# Binding the TipAS antibiotic-recognition domain with a minibinder

The starting design is a helical minibinder of 76 residues, set against a TipAS antibiotic-recognition domain-containing protein from the Pseudomonas syringae group.

Target sequence: MLETMSEKEAKDIRGRYLENYIKDFDQTICRMYDNFHDFKQQLFYLNTELSKKHFGFTLGFNQDIQVTDPDEVLTPAEFTYLTEKLNERQQLKEDLRAHAKIVMTLLDHYTEKFGDQHTLNLENYSKVIDYGQIFSRNHIGNFMDTIIYQIERYAPKREEEPKPLVDVHV

Starting design: MSEEKKKQVALVLEKLIEAVKEGKISPEKAALVLLGVIIKLAQTPEEEFDPEDYAELDVTNPKVQFFFMYQVAKAQ

Backbone model:
């Protein structure tokens, strides 16, 4: 007397739902990986010194690509250039928006893997997820675990009171 | 291709052969994964190449398999 037909059906539906999101996660992040590395290879040809600096990207609140500079090594001109050039990559921008939605959905529904202690939304996404760090050192096969690590380290906990986030620094 | 890249291809091949013997990957997928590794190595400049990235690959991980099969599809 463990499950009714309705309970078994609900588990099957949830299982297929999660499988589809995990598959979409993998497909989307692989395209983003290749697009970003293609960008860096082209940058190496055009501006070798800039291409050797560590930088990344994330989804900004305006749903454009936001450059990350965790080591604070970019000049303002370099930051502006990278922002413009990355945002010209329409497929990367579309994949980033889709991937962010997938990540936020998985955080809400895949509690076996992501836990249930953190919040991730469009307001804080850019302060939590950095794809430059995810894609560095060629962590193929571990992208989801690396994202989980960033969420655990940088995302606010669900039980904390919301704080005003009016001050945006990039 | 550099001698160190050739060593990594050979190591990945050994891992793939063992995975096929263990039934963890089909021979057809193993061939595509190997081709994807060769394509990715050919596209990697020597100054960006790190042997540890390939020495640590788990070829039985479906996400690793998918990534390298995607490299083949993209190249076509």
């Amino acid at each position: 007397m463990l499950e009714t037909m309705s309970e078994k059906e609900a588990k099957d539906i949830r299982g297929r739902y999660l499988e589809n999101y995990i598959k979409d996660f993998d497909q989307t992040i692989c395209r983003m990986y290749d697009n970003f590395h293609d960008f860096k290879q082209q940058l190496f040809y055009l501006n070798t010194e800039l291409s050797k600096k560590h930088f990344g990207f994330t989804l900004g609140f305006n749903q454009d690509i936001q450059v990350t500079d965790p080591d604070e090594v970019l000049t303002p001109a370099e930051f502006t250039y990278l922002t413009e050039k990355l945002n010209e990559r329409q497929q990367l921008k579309e994949d980033l928006r889709a991937h962010a939605k997938i990540v936020m959905t998985l955080l809400d529904h895949y509690t076996e893997k992501f836990g249930d202690q953190h919040t991730l939304n469009l307001e804080n996404y850019s302060k939590v997820i950095d794809y430059g760090q995810i894609f560095s050192r060629n962590h193929i096969g571990n992208f989801m675990d690396t994202i989980i690590y960033q969420i655990e380290r940088y995302a606010p906990k669900r039980e904390e009171e919301p704080k005003p986030l009016v001050d945006v620094h990039v | 291709m550099s001698e160190e890249k050739k060593k990594q291809v050979a190591l990945v091949l050994e891992k793939l052969i063992e995975a096929v013997k263990e039934g963890k990957i089909s021979p057809e997928k193993a061939a595509l994964v190997l081709l994807g590794v060769i394509i990715k190595l050919a596209q990697t400049p020597e100054e960006e190449f790190d042997p540890e990235d390939y020495a640590e690959l788990d070829v039985t991980n479906p996400k690793v398999q998918f990534f390298f099969m995607y490299q083949v599809a993209k190249a076509q």

Binder helix 4 supplies most of the interface. Its F66, F67 and Y70 lie along a target helix that includes Q27, C30, R31, Y33 and D34, while F67 and F68 meet I140 in a target loop. Binder K63 forms a salt bridge with target D26, and binder Q71 hydrogen-bonds to target D34. Further out, the binder's Q43 and E47 reach target Q41 and F44.

All structures and binding outcomes here are computer predictions, not measurements. Each round edits the reference, the best design so far, and is judged against it.

## Helix 4 and its neighbours

Round 1. With F66N, the binder is predicted to rank below the reference. Binder F66 rests on target Q27 and C30, and with asparagine there the model finds no reliable placement for the binder. A small polar amide is probably a poor substitute for a ring covering the helix surface.

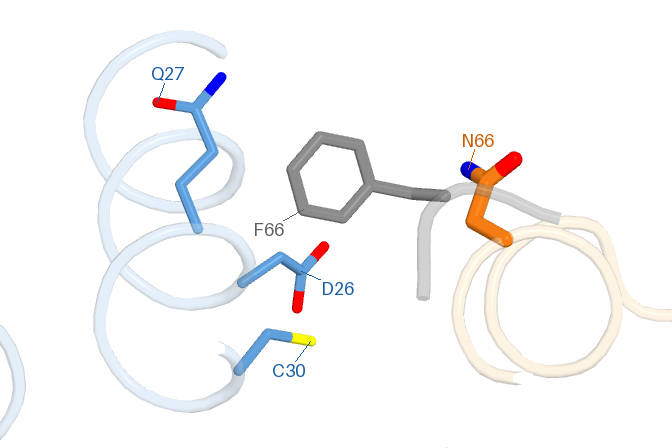
Binder edit F66N beside target D26, Q27 and C30, with the old side chain gray, the new one orange and target residues blue. Dashes in these pictures mark polar contacts in a single prediction; the text counts only contacts that most of the models share.

Round 2. If the binder is given Q43H and Q71N, it is expected to bind the target worse. In the reference, Q43 on helix 2 makes a backbone hydrogen bond with target Q41, and Q71 bonds to target D34. The variant's position is uncertain. The shorter asparagine may fall short of D34, but the effects of the two edits cannot be separated.

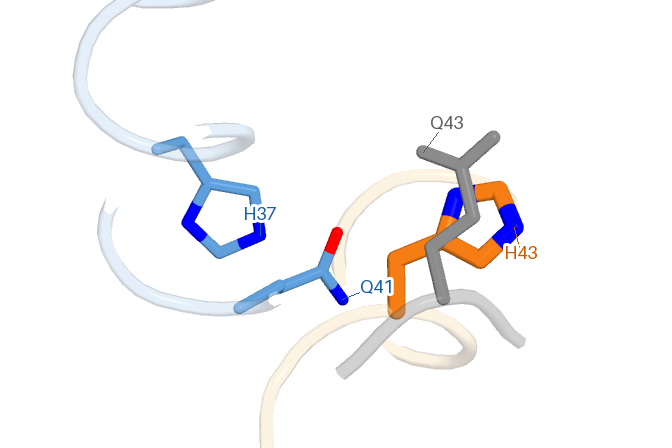
Binder edit Q43H with target H37 and Q41.

Round 3. With F67E, the modelled association seems to deteriorate. Binder F67 spans target C30, Y33 and I140, joining helix to loop, whereas the glutamate variant yields no trustworthy complex. Burying a charge in this largely nonpolar patch is presumably costly. The starting design remains the reference.

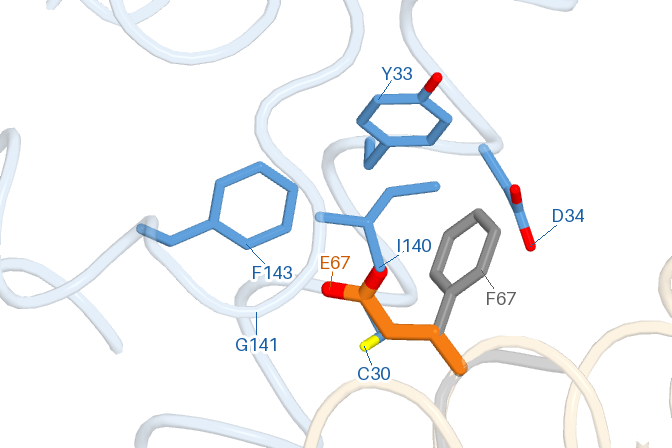
Binder edit F67E, laid onto the earlier design's pose, among target C30, Y33, D34, I140, G141 and F143.

Round 4. With K40H and Q71R, the binder ranks far above the reference in predicted binding. On helix 2, K40 only grazes target Y33, while histidine settles against it. On helix 4, arginine turns the hydrogen bond with target D34 into a salt bridge. Elsewhere, binder D53 pairs with target R137, binder Y54 meets I140 and binder F67 reaches G141, although binder Y70 leaves R31 and D34.

Ring packing and charge pairing are both plausible contributors, and neither edit can take the credit alone. Both are carried forward.

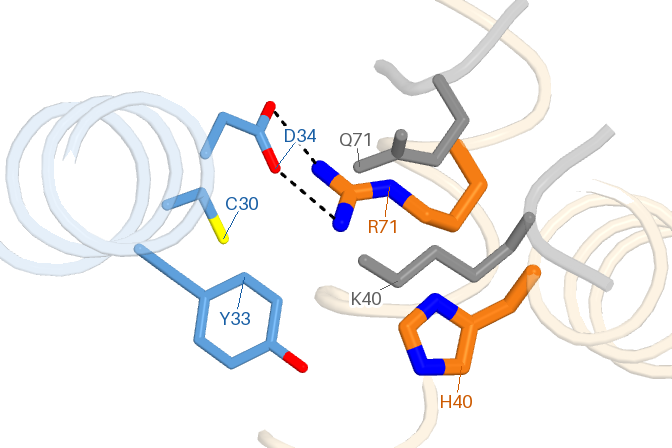
Binder edits Q71R and K40H with target C30, Y33 and D34.

Round 5. If the binder is given K63T, it is predicted to bind the target far better. The lysine lies against target D26 and M144, forming a salt bridge with D26. Threonine instead hydrogen-bonds to the backbone of target G141 and F143. Binder N61 gains a hydrogen bond to target D145, and binder V64 bonds backbone to backbone with G141, while binder E47 leaves target F44.

The short side chain probably lets this end of helix 4 nestle against the target loop. A salt bridge can be worth trading for well-placed hydrogen bonds. T63 joins the reference.

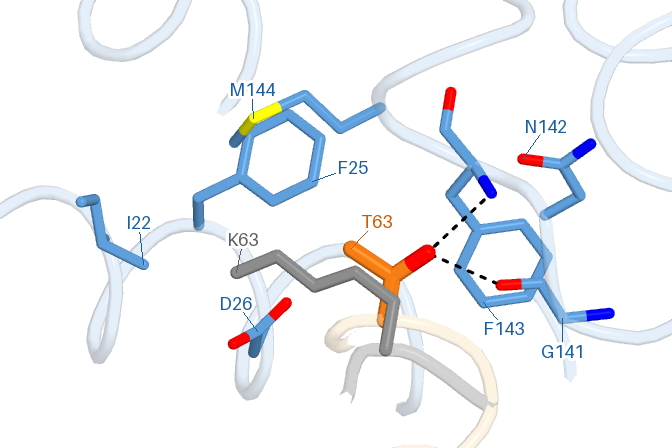
Binder edit K63T with nearby target residues, including D26, G141, F143 and M144.

Round 6. With F67K, the computed association deteriorates sharply. Binder F67 now touches target C30, Y33, I140, G141 and F143, and lysine leaves the binder without a dependable position. Both charges have fared badly here, which suggests that the site needs nonpolar bulk.

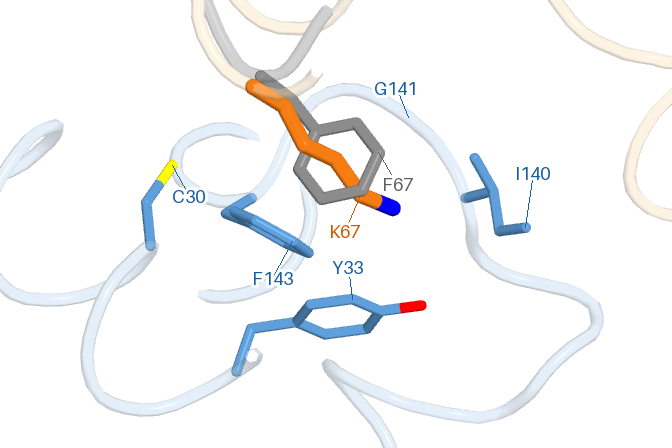
Binder edit F67K among target C30, Y33, I140, G141 and F143.

## Around target R137 and Y33

Round 7. With D53K, the binder is expected to rank below the reference. D53, on helix 3, forms a salt bridge with target R137, whereas lysine lies against target N138 and I140. Binder L57 gains contact with I140, but binder F67 loses it, and binder V64 gives up its hold on G141. Reversing the charge appears both to break the pair and to unsettle neighbouring loop contacts.

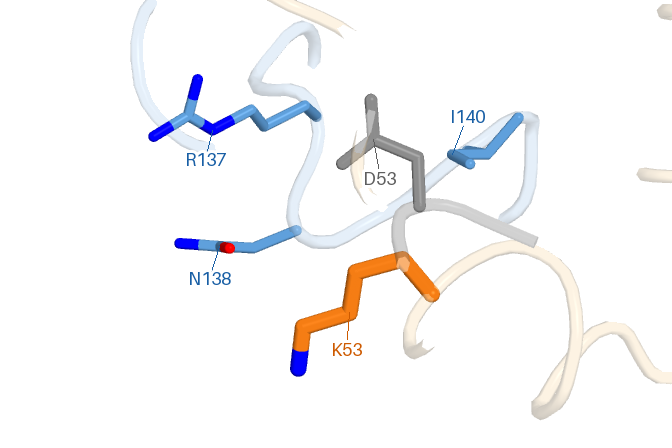
Binder edit D53K with target R137, N138 and I140.

Round 8. If the binder is given H40W, it is predicted to bind worse. In the current reference, H40 only brushes target Y33, and tryptophan makes fuller contact with it. That gain does not explain the decline, though the large double ring may be awkward to accommodate.

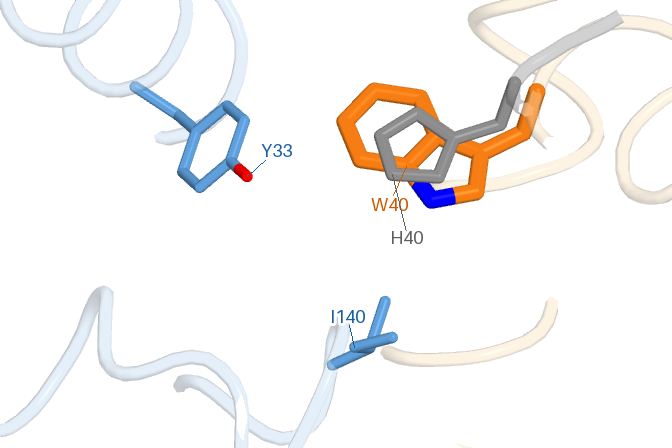
Binder edit H40W with target Y33 and I140.

Round 9. With D53E, the modelled association seems to weaken. Glutamate keeps the salt bridge to target R137 and adds contact with I140, so the contacts show no obvious loss. Perhaps the shorter aspartate holds the charge in a better position, with less flexibility to give up.

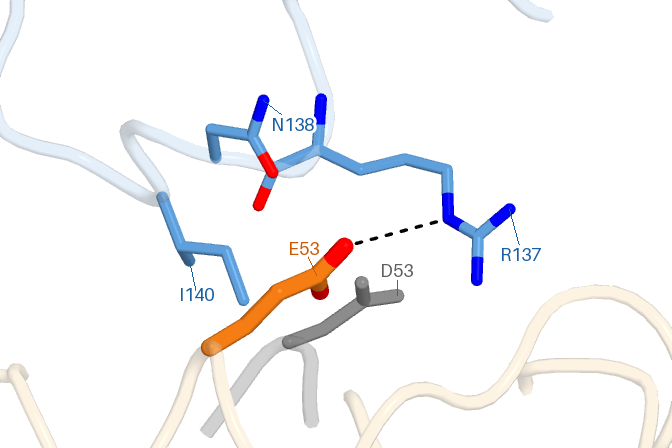
Binder edit D53E with target R137, N138 and I140.

Round 10. With D53E and F68H, the binder falls far below the reference in predicted binding. The salt bridge disappears, and E53 merely skims target R137, H139 and I140. Binder H68 still rests on I140, as the phenylalanine does. D53E alone costs less, so the more polar ring probably adds to the damage, at least in this combination.

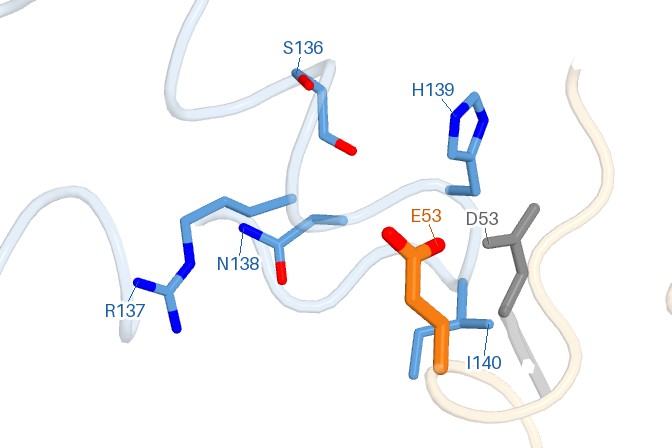
Binder edit D53E with target S136, R137, N138, H139 and I140.

Round 11. If the binder is given D50T, it is expected to bind worse. This binder loop position has only glancing contact with target R137 before and after, and binder D53 gains contact with I140. The contacts leave the result unexplained, although a negative charge near R137 might help at a distance.

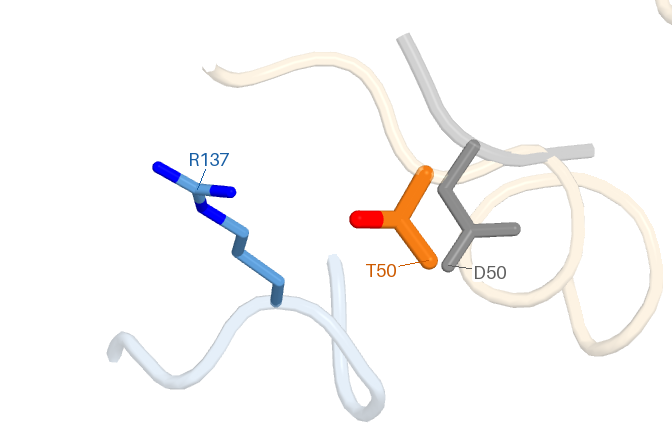
Binder edit D50T with target R137.

## Across the target's loop and helix

Round 12. With D53E and T63I, the predicted association deteriorates greatly. The reference holds target R137 through D53 and the backbone of G141 and F143 through T63, while the variant cannot be placed with confidence. Isoleucine is branched like threonine but has no hydroxyl for hydrogen bonding. That could explain a loss beyond that of D53E alone, though T63I is not tested by itself.

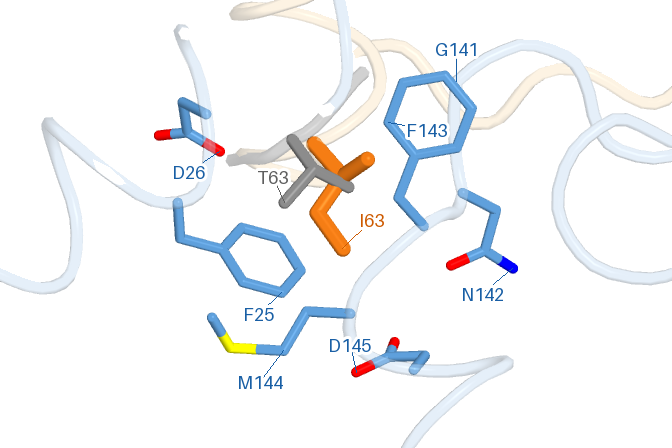
Binder edit T63I, laid onto the earlier design's pose, with target F25, D26 and G141 through D145.

Round 13. With E52D, the binder is predicted to rank alongside the reference. Neither side chain at this helix 3 position keeps contact with the target, which probably explains why shortening it matters so little. The reference keeps E52.

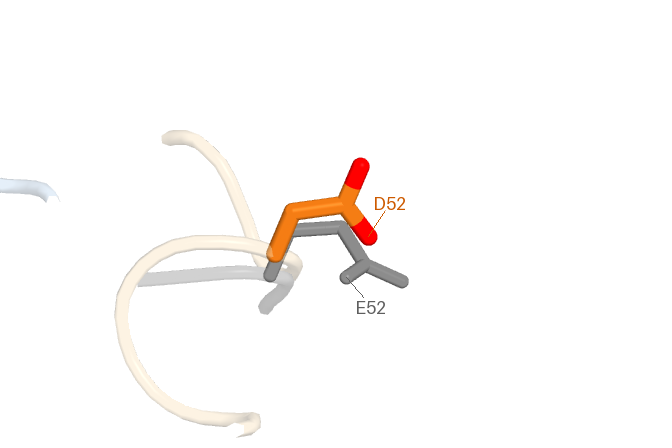
Binder edit E52D, with no target residue close enough to be drawn.

Round 14. If the binder is given F66V, it is expected to bind far worse. F66 covers target D26, Q27 and C30, while valine reaches only D26. Taken with F66N, this suggests that the position needs the reach of the ring, and that being nonpolar is not enough.

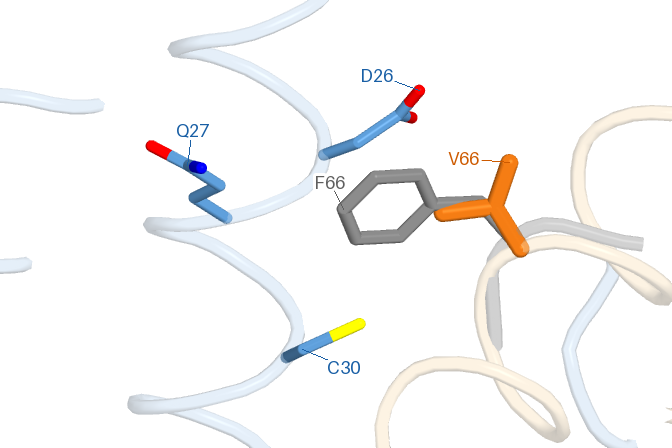
Binder edit F66V with target D26, Q27 and C30.

Round 15. With F67L and F68Y, the modelled association weakens severely. Leucine retains target C30, Y33 and I140 but misses G141 and F143, and tyrosine hardly reaches I140, on which F68 rests. The binder shifts, bringing its H40, P45 and E47 onto target H37, Q41 and F44. Meanwhile binder Y54 leaves I140, and binder N61 loses its hydrogen bonds to target N142 and D145.

The new contacts apparently cannot make up for a looser grip on the target loop. Either edit, or both, may be responsible.

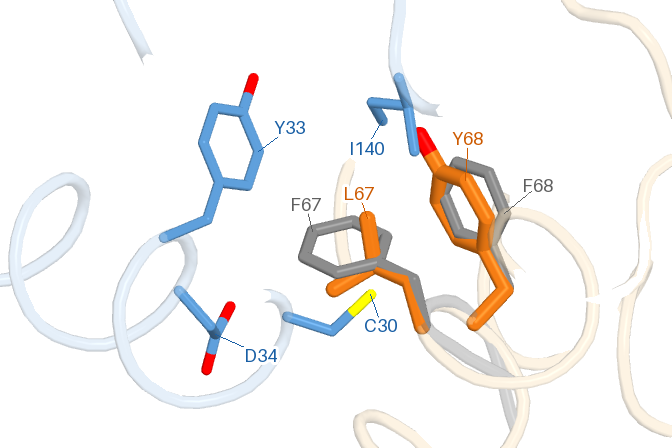
Binder edits F67L and F68Y, with the old binder laid onto the new pose, beside target C30, Y33, D34 and I140.

Round 16. With F49T, the binder's computed ranking is about level with the reference. F49, in a binder loop, only grazes target R137, and threonine makes no lasting contact. A ring so lightly engaged seems to contribute little. The edit is not carried forward.

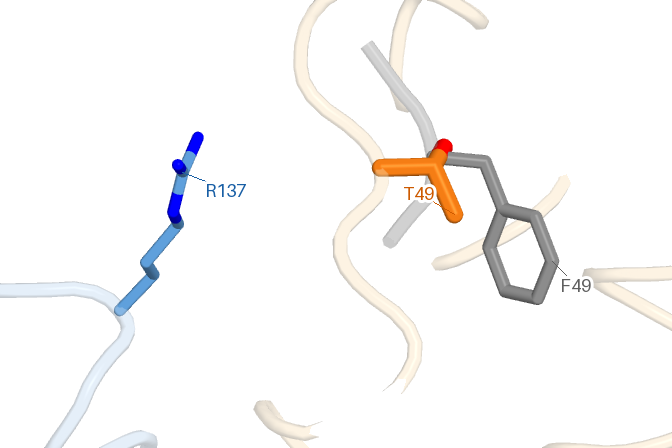
Binder edit F49T with target R137.

Round 17. If the binder is given Y70Q, it is predicted to bind far worse. Y70 on helix 4 lies against target C30, whereas glutamine has no stable partner on the target. Contacts appear from binder D53 to target I140, T63 to D26 and K74 to D34, but they evidently do not compensate. As at binder position 66, aromatic cover over C30 seems valuable.

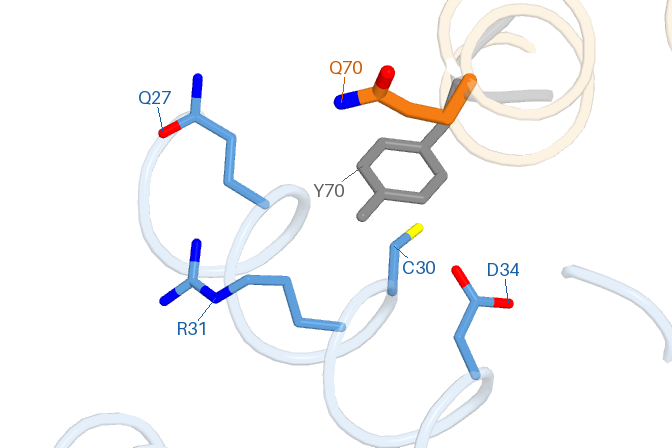
Binder edit Y70Q with target Q27, C30, R31 and D34.

Round 18. With H40F, the modelled association seems to improve. Where histidine just brushes target Y33, phenylalanine sits against both Y33 and I140. Tryptophan engages only Y33, so the benefit plausibly comes from a nonpolar ring sized to fit between helix and loop. F40 is kept.

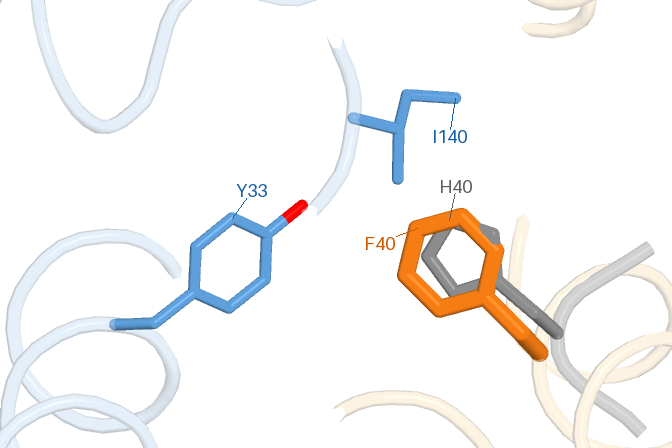
Binder edit H40F with target Y33 and I140.

## The interface as a whole

The best design comes from round 18. It differs from the start by K40F, K63T and Q71R, and is predicted to bind far better.

Final design: MSEEKKKQVALVLEKLIEAVKEGKISPEKAALVLLGVIIFLAQTPEEEFDPEDYAELDVTNPTVQFFFMYRVAKAQ

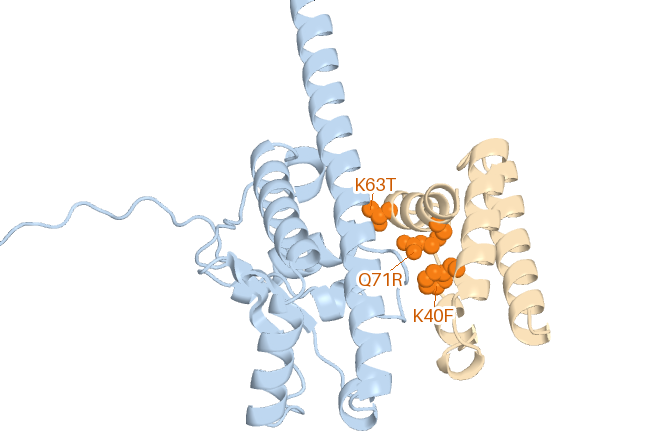
The whole final complex, with the target pale blue, the binder pale orange and the side chains that differ from the start as orange spheres.

The predictions favor an aromatic centre over target C30, Y33 and I140. Binder F66 and Y70 cover the target helix, F67 and F40 span helix and loop, and F68 and Y54 rest on I140.

Around that centre, they favor closely fitted polar groups. Threonine at binder position 63 bonds to the target loop's backbone, supported by binder N61 and V64. Aspartate at 53 pairs with target R137, and the positive R71 and K74 pair with target D34.

The predictions argue against a charge at binder position 67, smaller nonaromatic side chains at 66 or 70, tryptophan at 40, lysine or glutamate at 53, and threonine in place of D50. Isoleucine at 63, leucine at 67 and more polar rings at 68 also look unfavorable, though that evidence comes only from paired edits. Binder positions 49 and 52 tolerate the edits tried, with little change in predicted binding.